# Fitting a nanobody to a Tox-PL-2 domain

The surface this nanobody covers on its target, a Tox-PL-2 domain-containing protein, has three parts: helices carrying acidic and other polar side chains, a loop rich in serine and threonine, and the edge of a β-strand.

The target sequence, which may be one domain of the full protein: MQEVLCLTNGADDSVIADLEEAIGNLVVRFPLLHCEECARTLKRWLKQRGIPGKLWRLSTQYDNEDFILSDRLEQQGCSETITENGVHYGVEVYGKIFDNLSRQGLSLEDWVQDFTSLSNQFTVEVIEEF

The starting nanobody: QVQLVESGGGVVQPGRSLRLSCAASGFTLSSYKVGWYRQAPGKQRELVASINRYGGRTNYADSVKGRFTISRDNSKNTMYLQMNSLKPEDTAVYYCAKFVLVGGVVYDYWGQGTQVTVSS

Here is the predicted structure of the unmutated complex.
């Protein structure tokens, strides 16, 4: 209801950092290929706490592109695909997008830049605001 | 002002090599995923090679794998495409590209291109 006052600058920077840590701890519990379940769980968790967010979907542009690679995973030594249907999800909370690939949220531009497909063409869209 | 300027194209015989350069200005090349596209007359644009911004991970089209190598030199803000064992089917205008998000779609921002012609 009146969650905005709890998130004003100053003291709210500490609250936002605590929130981001809690989100990071939640999303890393989801293994590779479980990004949709991760996003739904995070959305439910945020809604229960009255915290607004956006559900983002990143899709490969062409039907024959079922695989997406992640730079975050490559930096951890993993070269496996993050999807088998050309789709990946993330949840934006206060300007940062979280998914099951790292604890830390990313700006939209950094999130999109993290991904590689055969064509490197993606459609990136908000599919729900809550 | 953001610019990408390709150079190094030319006319060569099959089996020879060329090295393309892409000089970037107005932005830091290593902060973006970048790559090379090619387009022959009357054909669709084809992604040839790309390099990520974090760990230097490269990706290649199957048609050039093992023959082409993408690299970058951050001190010169320049990307390269080493093209070995060139074939007539490699004939195209080659463009370097920076991948950016505009209006919900990832677009490639292209330079002016450099012509590569492989003929016997």
């Amino acid at each position: 209801m009146q969650e905005v006052l709890c998130l004003t600058n100053g003291a709210d920077d500490s609250v936002i950092a605590d929130l981001e840590e809690a989100i990071g701890n939640l999303v890393v519990r989801f293994p590779l290929l479980h990004c949709e379940e991760c996003a739904r769980t995070l959305k439910r968790w945020l809604k229960q706490r009255g915290i607004p967010g956006k559900l983002w979907r990143l899709s490969t542009q062409y039907d024959n592109e079922d695989f997406i690679l992640s730079d975050r995973l490559e930096q951890q030594g993993c070269s496996e695909t993050i999807t088998e249907n050309g789709v990946h999800y993330g949840v934006e909370v206060y300007g940062k997008i979280f998914d099951n690939l790292s604890r830390q949220g990313l700006s939209l531009e950094d999130w999109v830049q993290d991904f590689t497909s055969l064509s490197n063409q993606f459609t990136v869209e908000v599919i729900e605001e809550f | 002002q953001v610019q990408l300027v390709e150079s190094g194209g030319g006319v060569v015989q099959p089996g020879r090599s060329l090295r393309l350069s892409c000089a970037a200005s107005g932005f830091t090349l290593s902060s973006y995923k970048v790559g090379w596209y090619r387009q022959a007359p009357g054909k669709q644009r084809e992604l040839v090679a790309s390099i990520n911004r974090y760990g230097g991970r490269t990706n290649y089209a199957d048609s050039v794998k093992g023959r082409f190598t993408i690299s970058r030199d951050n001190s010169k803000n320049t990307m390269y495409l080493q093209m070995n064992s060139l074939k007539p089917e490699d004939t195209a205008v080659y463009y370097c590209a920076k991948f950016v998000l505009v209006g919900g779609v990832v677009y490639d921002y292209w330079g002016q291109g450099t012509q590569v012609t492989v003929s016997s």

All structures and outcomes here are computed predictions, with no experimental test behind them. Each mutant is compared with the parent sequence, meaning the best design so far. Residues are numbered sequentially along each chain, not by an antibody scheme, and mutations are always in the binder.

## 1. N52Y

Binder N52, in CDR2, hydrogen-bonds to target D71 and rests against it. What happens with a tyrosine here? The mutation is predicted to impair binding, and the mutant has no reliable placement on the target. The ring may be too large for a site that suits a short amide.

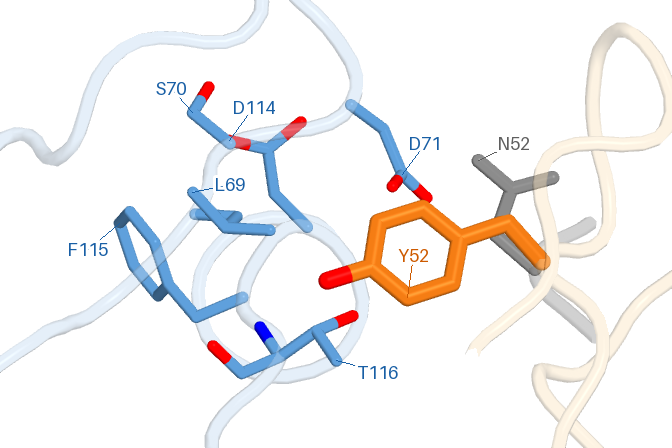
N52Y laid onto the parent's pose near target D71, D114 and T116, with the old side chain gray, the new one orange and target residues blue. In every panel, a dashed line is a polar contact in that particular model; a bond that most other predictions lack is treated as absent in the text.

## 2. G104D

In CDR3, G104 makes a backbone-to-backbone hydrogen bond with target V124. How does aspartate compare? Predicted binding weakens, and no convincing complex emerges. Glycine can adopt backbone angles that other residues resist, which may help the loop meet the target's strand.

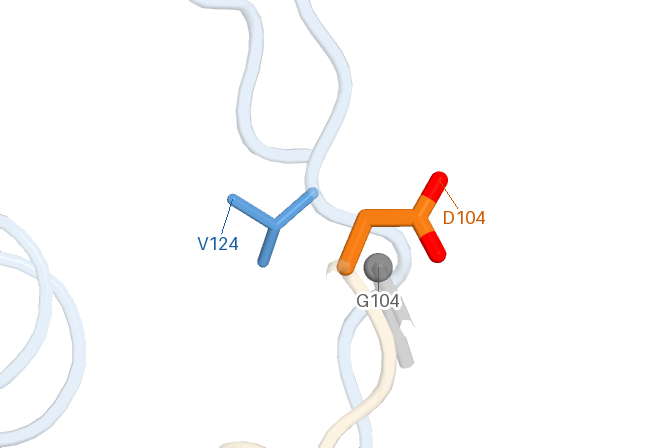
G104D beside target V124.

## 3. L101M

L101, also in CDR3, sits against the target's hydrophobic L108 and V124. What does methionine do in its place? It is expected to impair binding, leaving the binder's position uncertain. A flexible, unbranched chain may fill this patch less snugly than leucine.

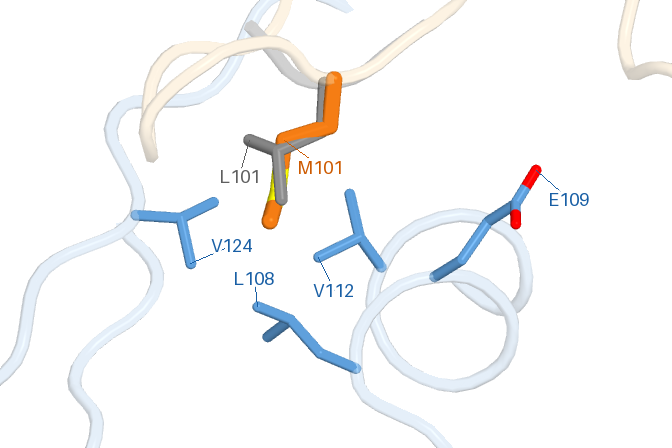
L101M with target L108, V112 and V124.

## 4. L101F

What if phenylalanine replaces the same leucine against target L108 and V124? Modelled binding suffers again, with no dependable docking. Since both replacements are hydrophobic, the patch probably selects for shape as well as oiliness.

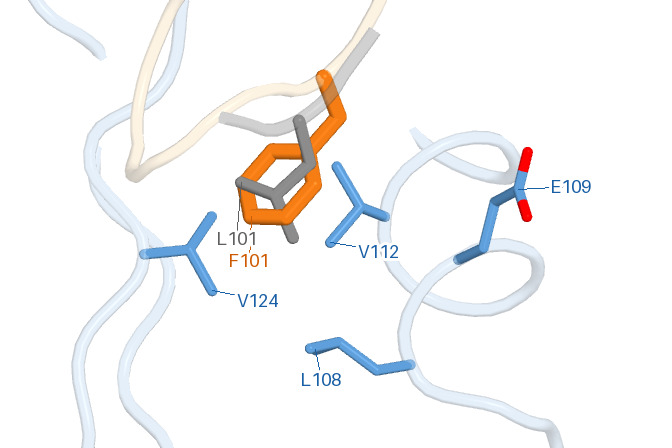
L101F near target L108, V112 and V124.

## 5. R57E

CDR2 residue R57 leans on target L69 and E74. How does reversing its charge play out? Glutamate is predicted to impair binding. The bound arrangement is unresolved, but repulsion from target E74 and nearby D71 is a plausible cause.

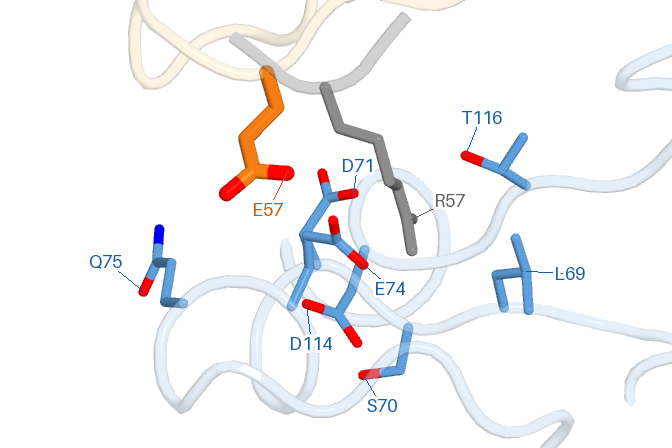
R57E among target L69, D71 and E74.

## 6. S50Y

S50, in CDR2, hydrogen-bonds to target N120. What follows when tyrosine supplies the hydroxyl? The prediction is weaker binding, without a trustworthy structure. Tyrosine holds its hydroxyl much farther from the backbone, so it likely overshoots the partner and crowds the target's loop.

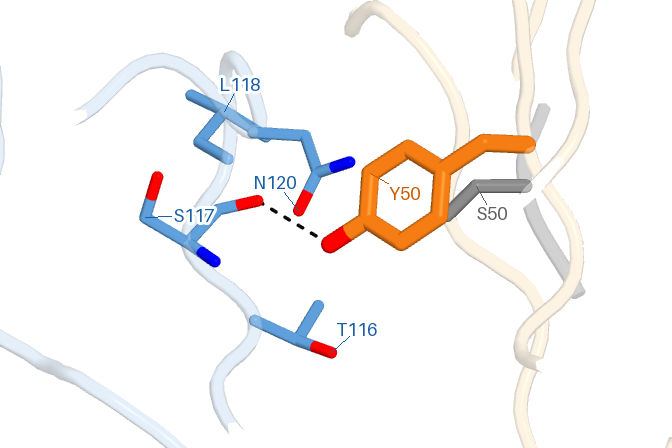
S50Y with target T116, S117, L118 and N120.

## 7. R53S

R53, in CDR2, forms a salt bridge with target D110 and lies against Q113. What is the effect of serine? It impairs predicted binding, and the mutant finds no clear seat. Serine presumably lacks both the reach and the charge to engage D110.

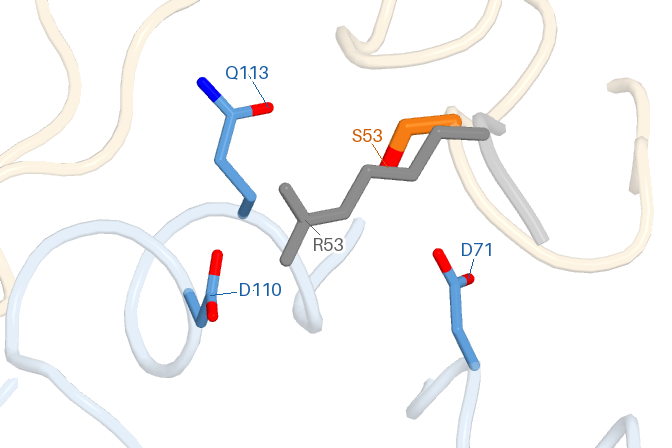
R53S overlaid on the parent's pose, with target D71, D110 and Q113.

## 8. Y32N

In CDR1, Y32 only grazes target E109 and Q113. How does asparagine fare there? Binding is predicted to decline, and the complex cannot be modelled with confidence. Such light contacts do not explain the loss, though the ring might help shape the binder's own loop.

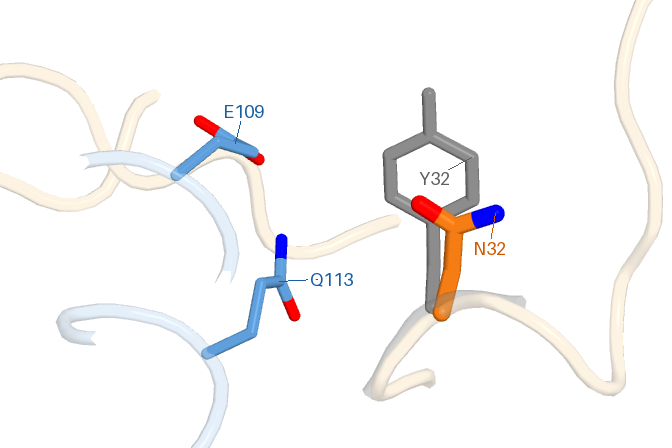
Y32N placed on the parent's pose beside target E109 and Q113.

## 9. R53T

What about threonine in place of R53, the partner of target D110 and Q113? This too is expected to impair binding, and it yields no settled orientation. Like serine, threonine is short and neutral, so the missing salt bridge is again a likely cause.

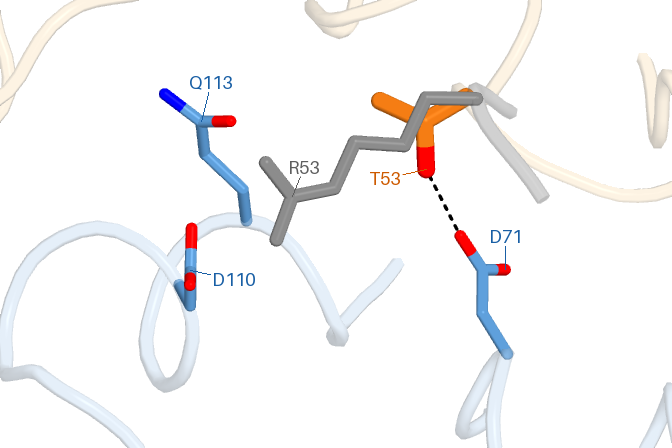
R53T with target D71, D110 and Q113.

## 10. K33F

CDR1 residue K33 hydrogen-bonds to target T116, N120 and the backbone of F115, while its own backbone bonds to Q113. What does phenylalanine make of this site? Computed binding worsens, with no credible bound structure. A bulky ring with no hydrogen-bond donor seems poorly matched to these polar partners.

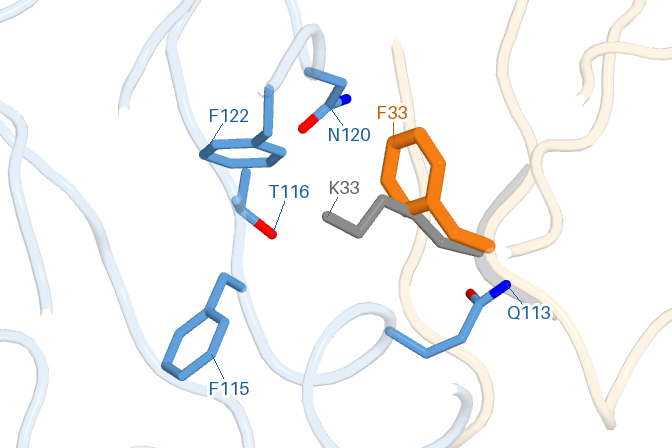
K33F superimposed on the parent's pose among target Q113, F115, T116 and N120.

## 11. R57F

How does phenylalanine compare with R57, which rests on target L69 and E74? It is predicted to improve binding, and this mutant becomes the parent sequence.

F57 keeps those contacts and adds target T116. Elsewhere, binder N59 gains a hydrogen bond to the backbone of target S117, and binder K33 trades its bond to T116 for one to the backbone of Q113. The flat ring probably packs better than a flexible charged chain, letting nearby residues settle against the target.

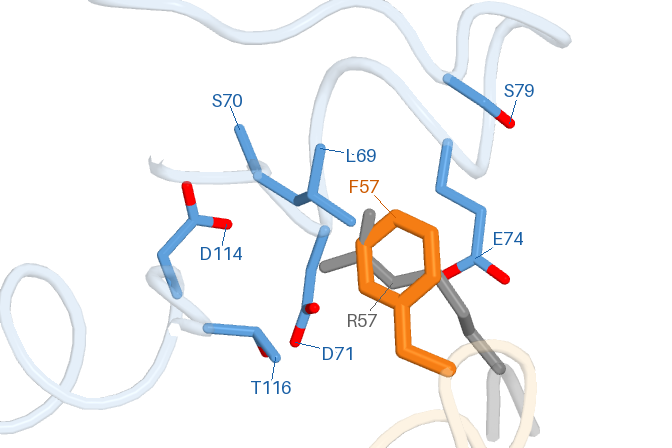
R57F with target L69, E74 and T116.

## 12. R53Q

With F57 in place, R53 still pairs with target D110 and touches Q113. What happens with glutamine, which is longer than serine or threonine? Predicted binding falls sharply, and no reliable complex forms. Added length and polarity apparently cannot stand in for arginine's charged tip.

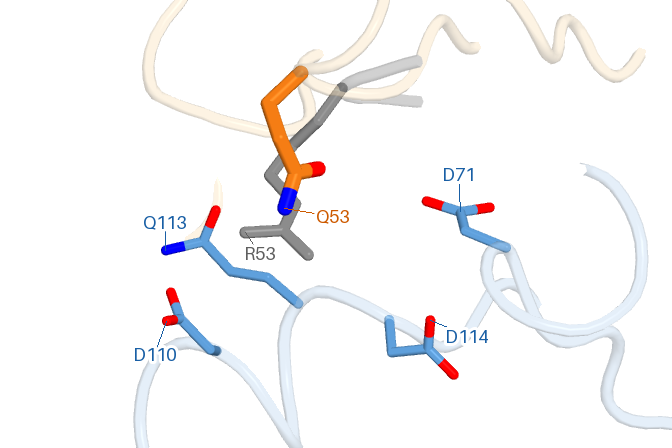
R53Q near target D71, D110, Q113 and D114.

## 13. N59D

N59, in CDR2, now hydrogen-bonds to the backbone of target S117. How does the similarly shaped aspartate behave? It is predicted to impair binding severely, leaving the docking in doubt. Aspartate cannot donate a hydrogen bond to a backbone carbonyl as asparagine can, which may account for the loss.

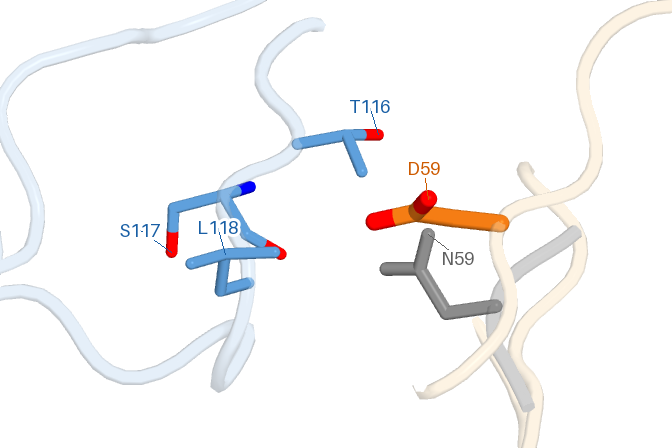
N59D beside target T116, S117 and L118.

## 14. Y54H

Y54, in CDR2, lies against target Q75. What comes of exchanging it for histidine? Binding is predicted to improve greatly, so the parent sequence now carries Y54H+R57F.

H54 touches target D71 as well as Q75, and binder R53 gains a salt bridge to target D114. Binder K33 now nestles against Q113, but loses its hydrogen bond to that residue's backbone and its packing with N120. The smaller ring may let CDR2 fit more closely against the acidic helices.

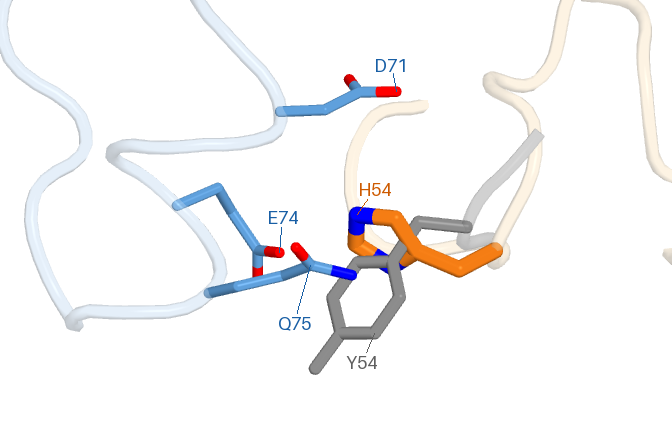
Y54H with target D71, E74 and Q75.

## 15. K33D

In this parent sequence, K33 lies along target Q113 and F115 and hydrogen-bonds with both. What does aspartate do here? It causes a large drop in predicted binding, with no well-defined complex. A short acid probably cannot replace lysine's bond to the F115 backbone, and it brings negative charge toward an already acidic surface.

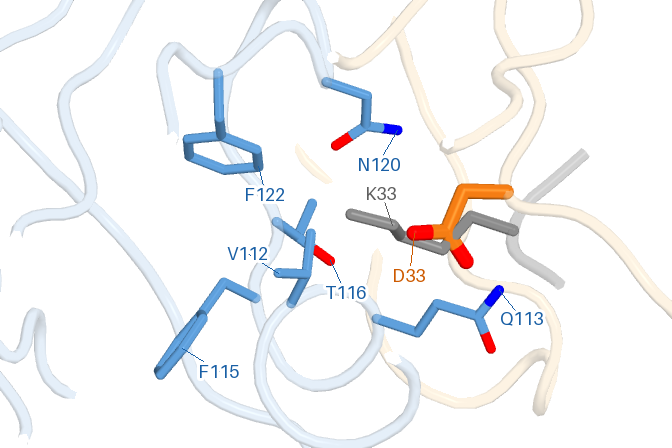
K33D among target Q113, F115, T116 and N120.

## 16. R53S

R53 now forms salt bridges with target D71, D110 and D114 and still touches Q113. How does serine fare in this setting? The mutation is expected to impair binding heavily, and the binder's placement becomes uncertain. As with the other neutral replacements, the likely cost is leaving the acidic cluster without its positive partner.

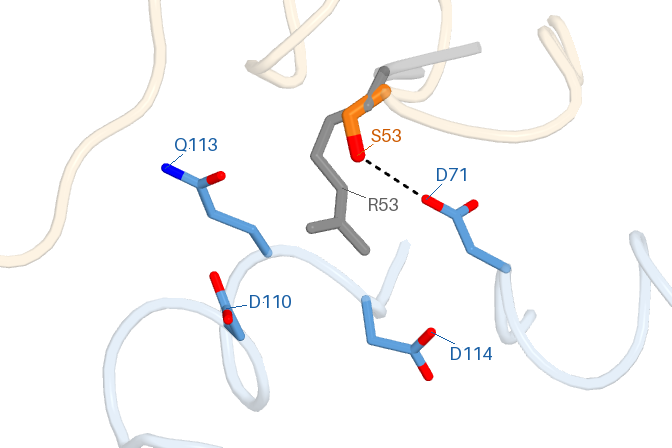
R53S with target D71, D110, Q113 and D114.

## 17. F57R

F57 now covers target L69, S70, E74 and T116. What if it reverts to arginine while H54 stays? Modelled binding is much weaker.

R57 still touches L69 and E74, and its backbone hydrogen-bonds to E74, but the contacts with S70 and T116 disappear. So do the salt bridge from binder R53 to target D114 and the bond from binder N59 to target S117. This suggests that the ring supports contacts beyond its own.

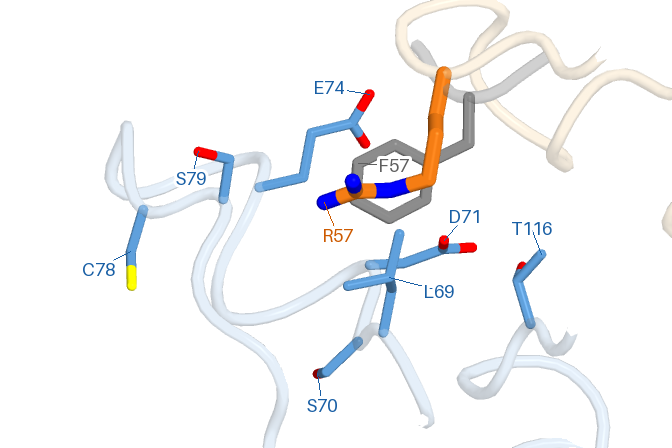
F57R near target L69, S70, E74 and T116.

## 18. K33L

K33 both packs against and hydrogen-bonds with target Q113 and F115. How does the nonpolar leucine compare? It is predicted to impair binding strongly, and no clear binding mode appears. Together with phenylalanine and aspartate, it points to a need for lysine's long reach and terminal amine.

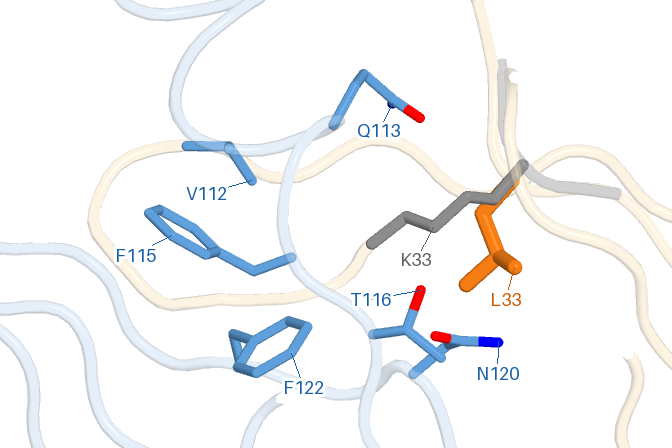
K33L laid onto the parent's pose, with target Q113, F115, T116 and N120.

## What this target wants from a binder

The best design overall is Y54H+R57F. It is predicted to bind far better than the starting nanobody, although confidence in its modelled interface is only moderate.

Its sequence: QVQLVESGGGVVQPGRSLRLSCAASGFTLSSYKVGWYRQAPGKQRELVASINRHGGFTNYADSVKGRFTISRDNSKNTMYLQMNSLKPEDTAVYYCAKFVLVGGVVYDYWGQGTQVTVSS

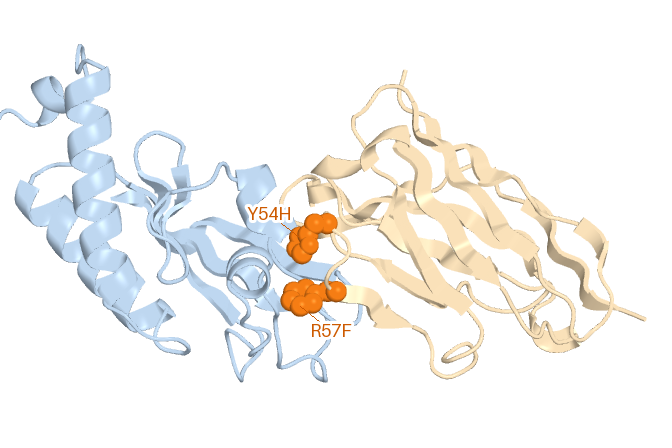
The whole final complex, with the target pale blue, the binder pale orange and the side chains of Y54H+R57F as orange spheres.

Around the acidic helices, the predictions favor a long, positive side chain with compact polar neighbors. Binder R53 pairs with target D71, D110 and D114, while N52 hydrogen-bonds to D71 and H54 fits against D71 and Q75. At binder position 57 they favor phenylalanine over arginine or glutamate, with the ring spread across target L69, S70, E74 and T116. Even beside an acidic residue, packing can evidently count for more than opposite charge.

Along the target's loop, they favor well-placed hydrogen bonds: binder K33 to the F115 backbone, N59 to the S117 backbone and S50 to N120. At the strand edge, binder G104 and V106 pair backbone to backbone with target V124 and F122, and L101 suits the patch formed by L108 and V124. Binder Y32 rests on target Q113 and is preferred to asparagine. Binder L47 and F99 also make contact, but like V106 they are not varied here, so their preferences remain unknown.

The predictions argue against neutral replacements for R53, acids at binder positions 33, 57, 59 and 104, and nonpolar substitutes for K33. They also disfavor tyrosine at the compact polar positions 50 and 52, and methionine or phenylalanine in place of L101.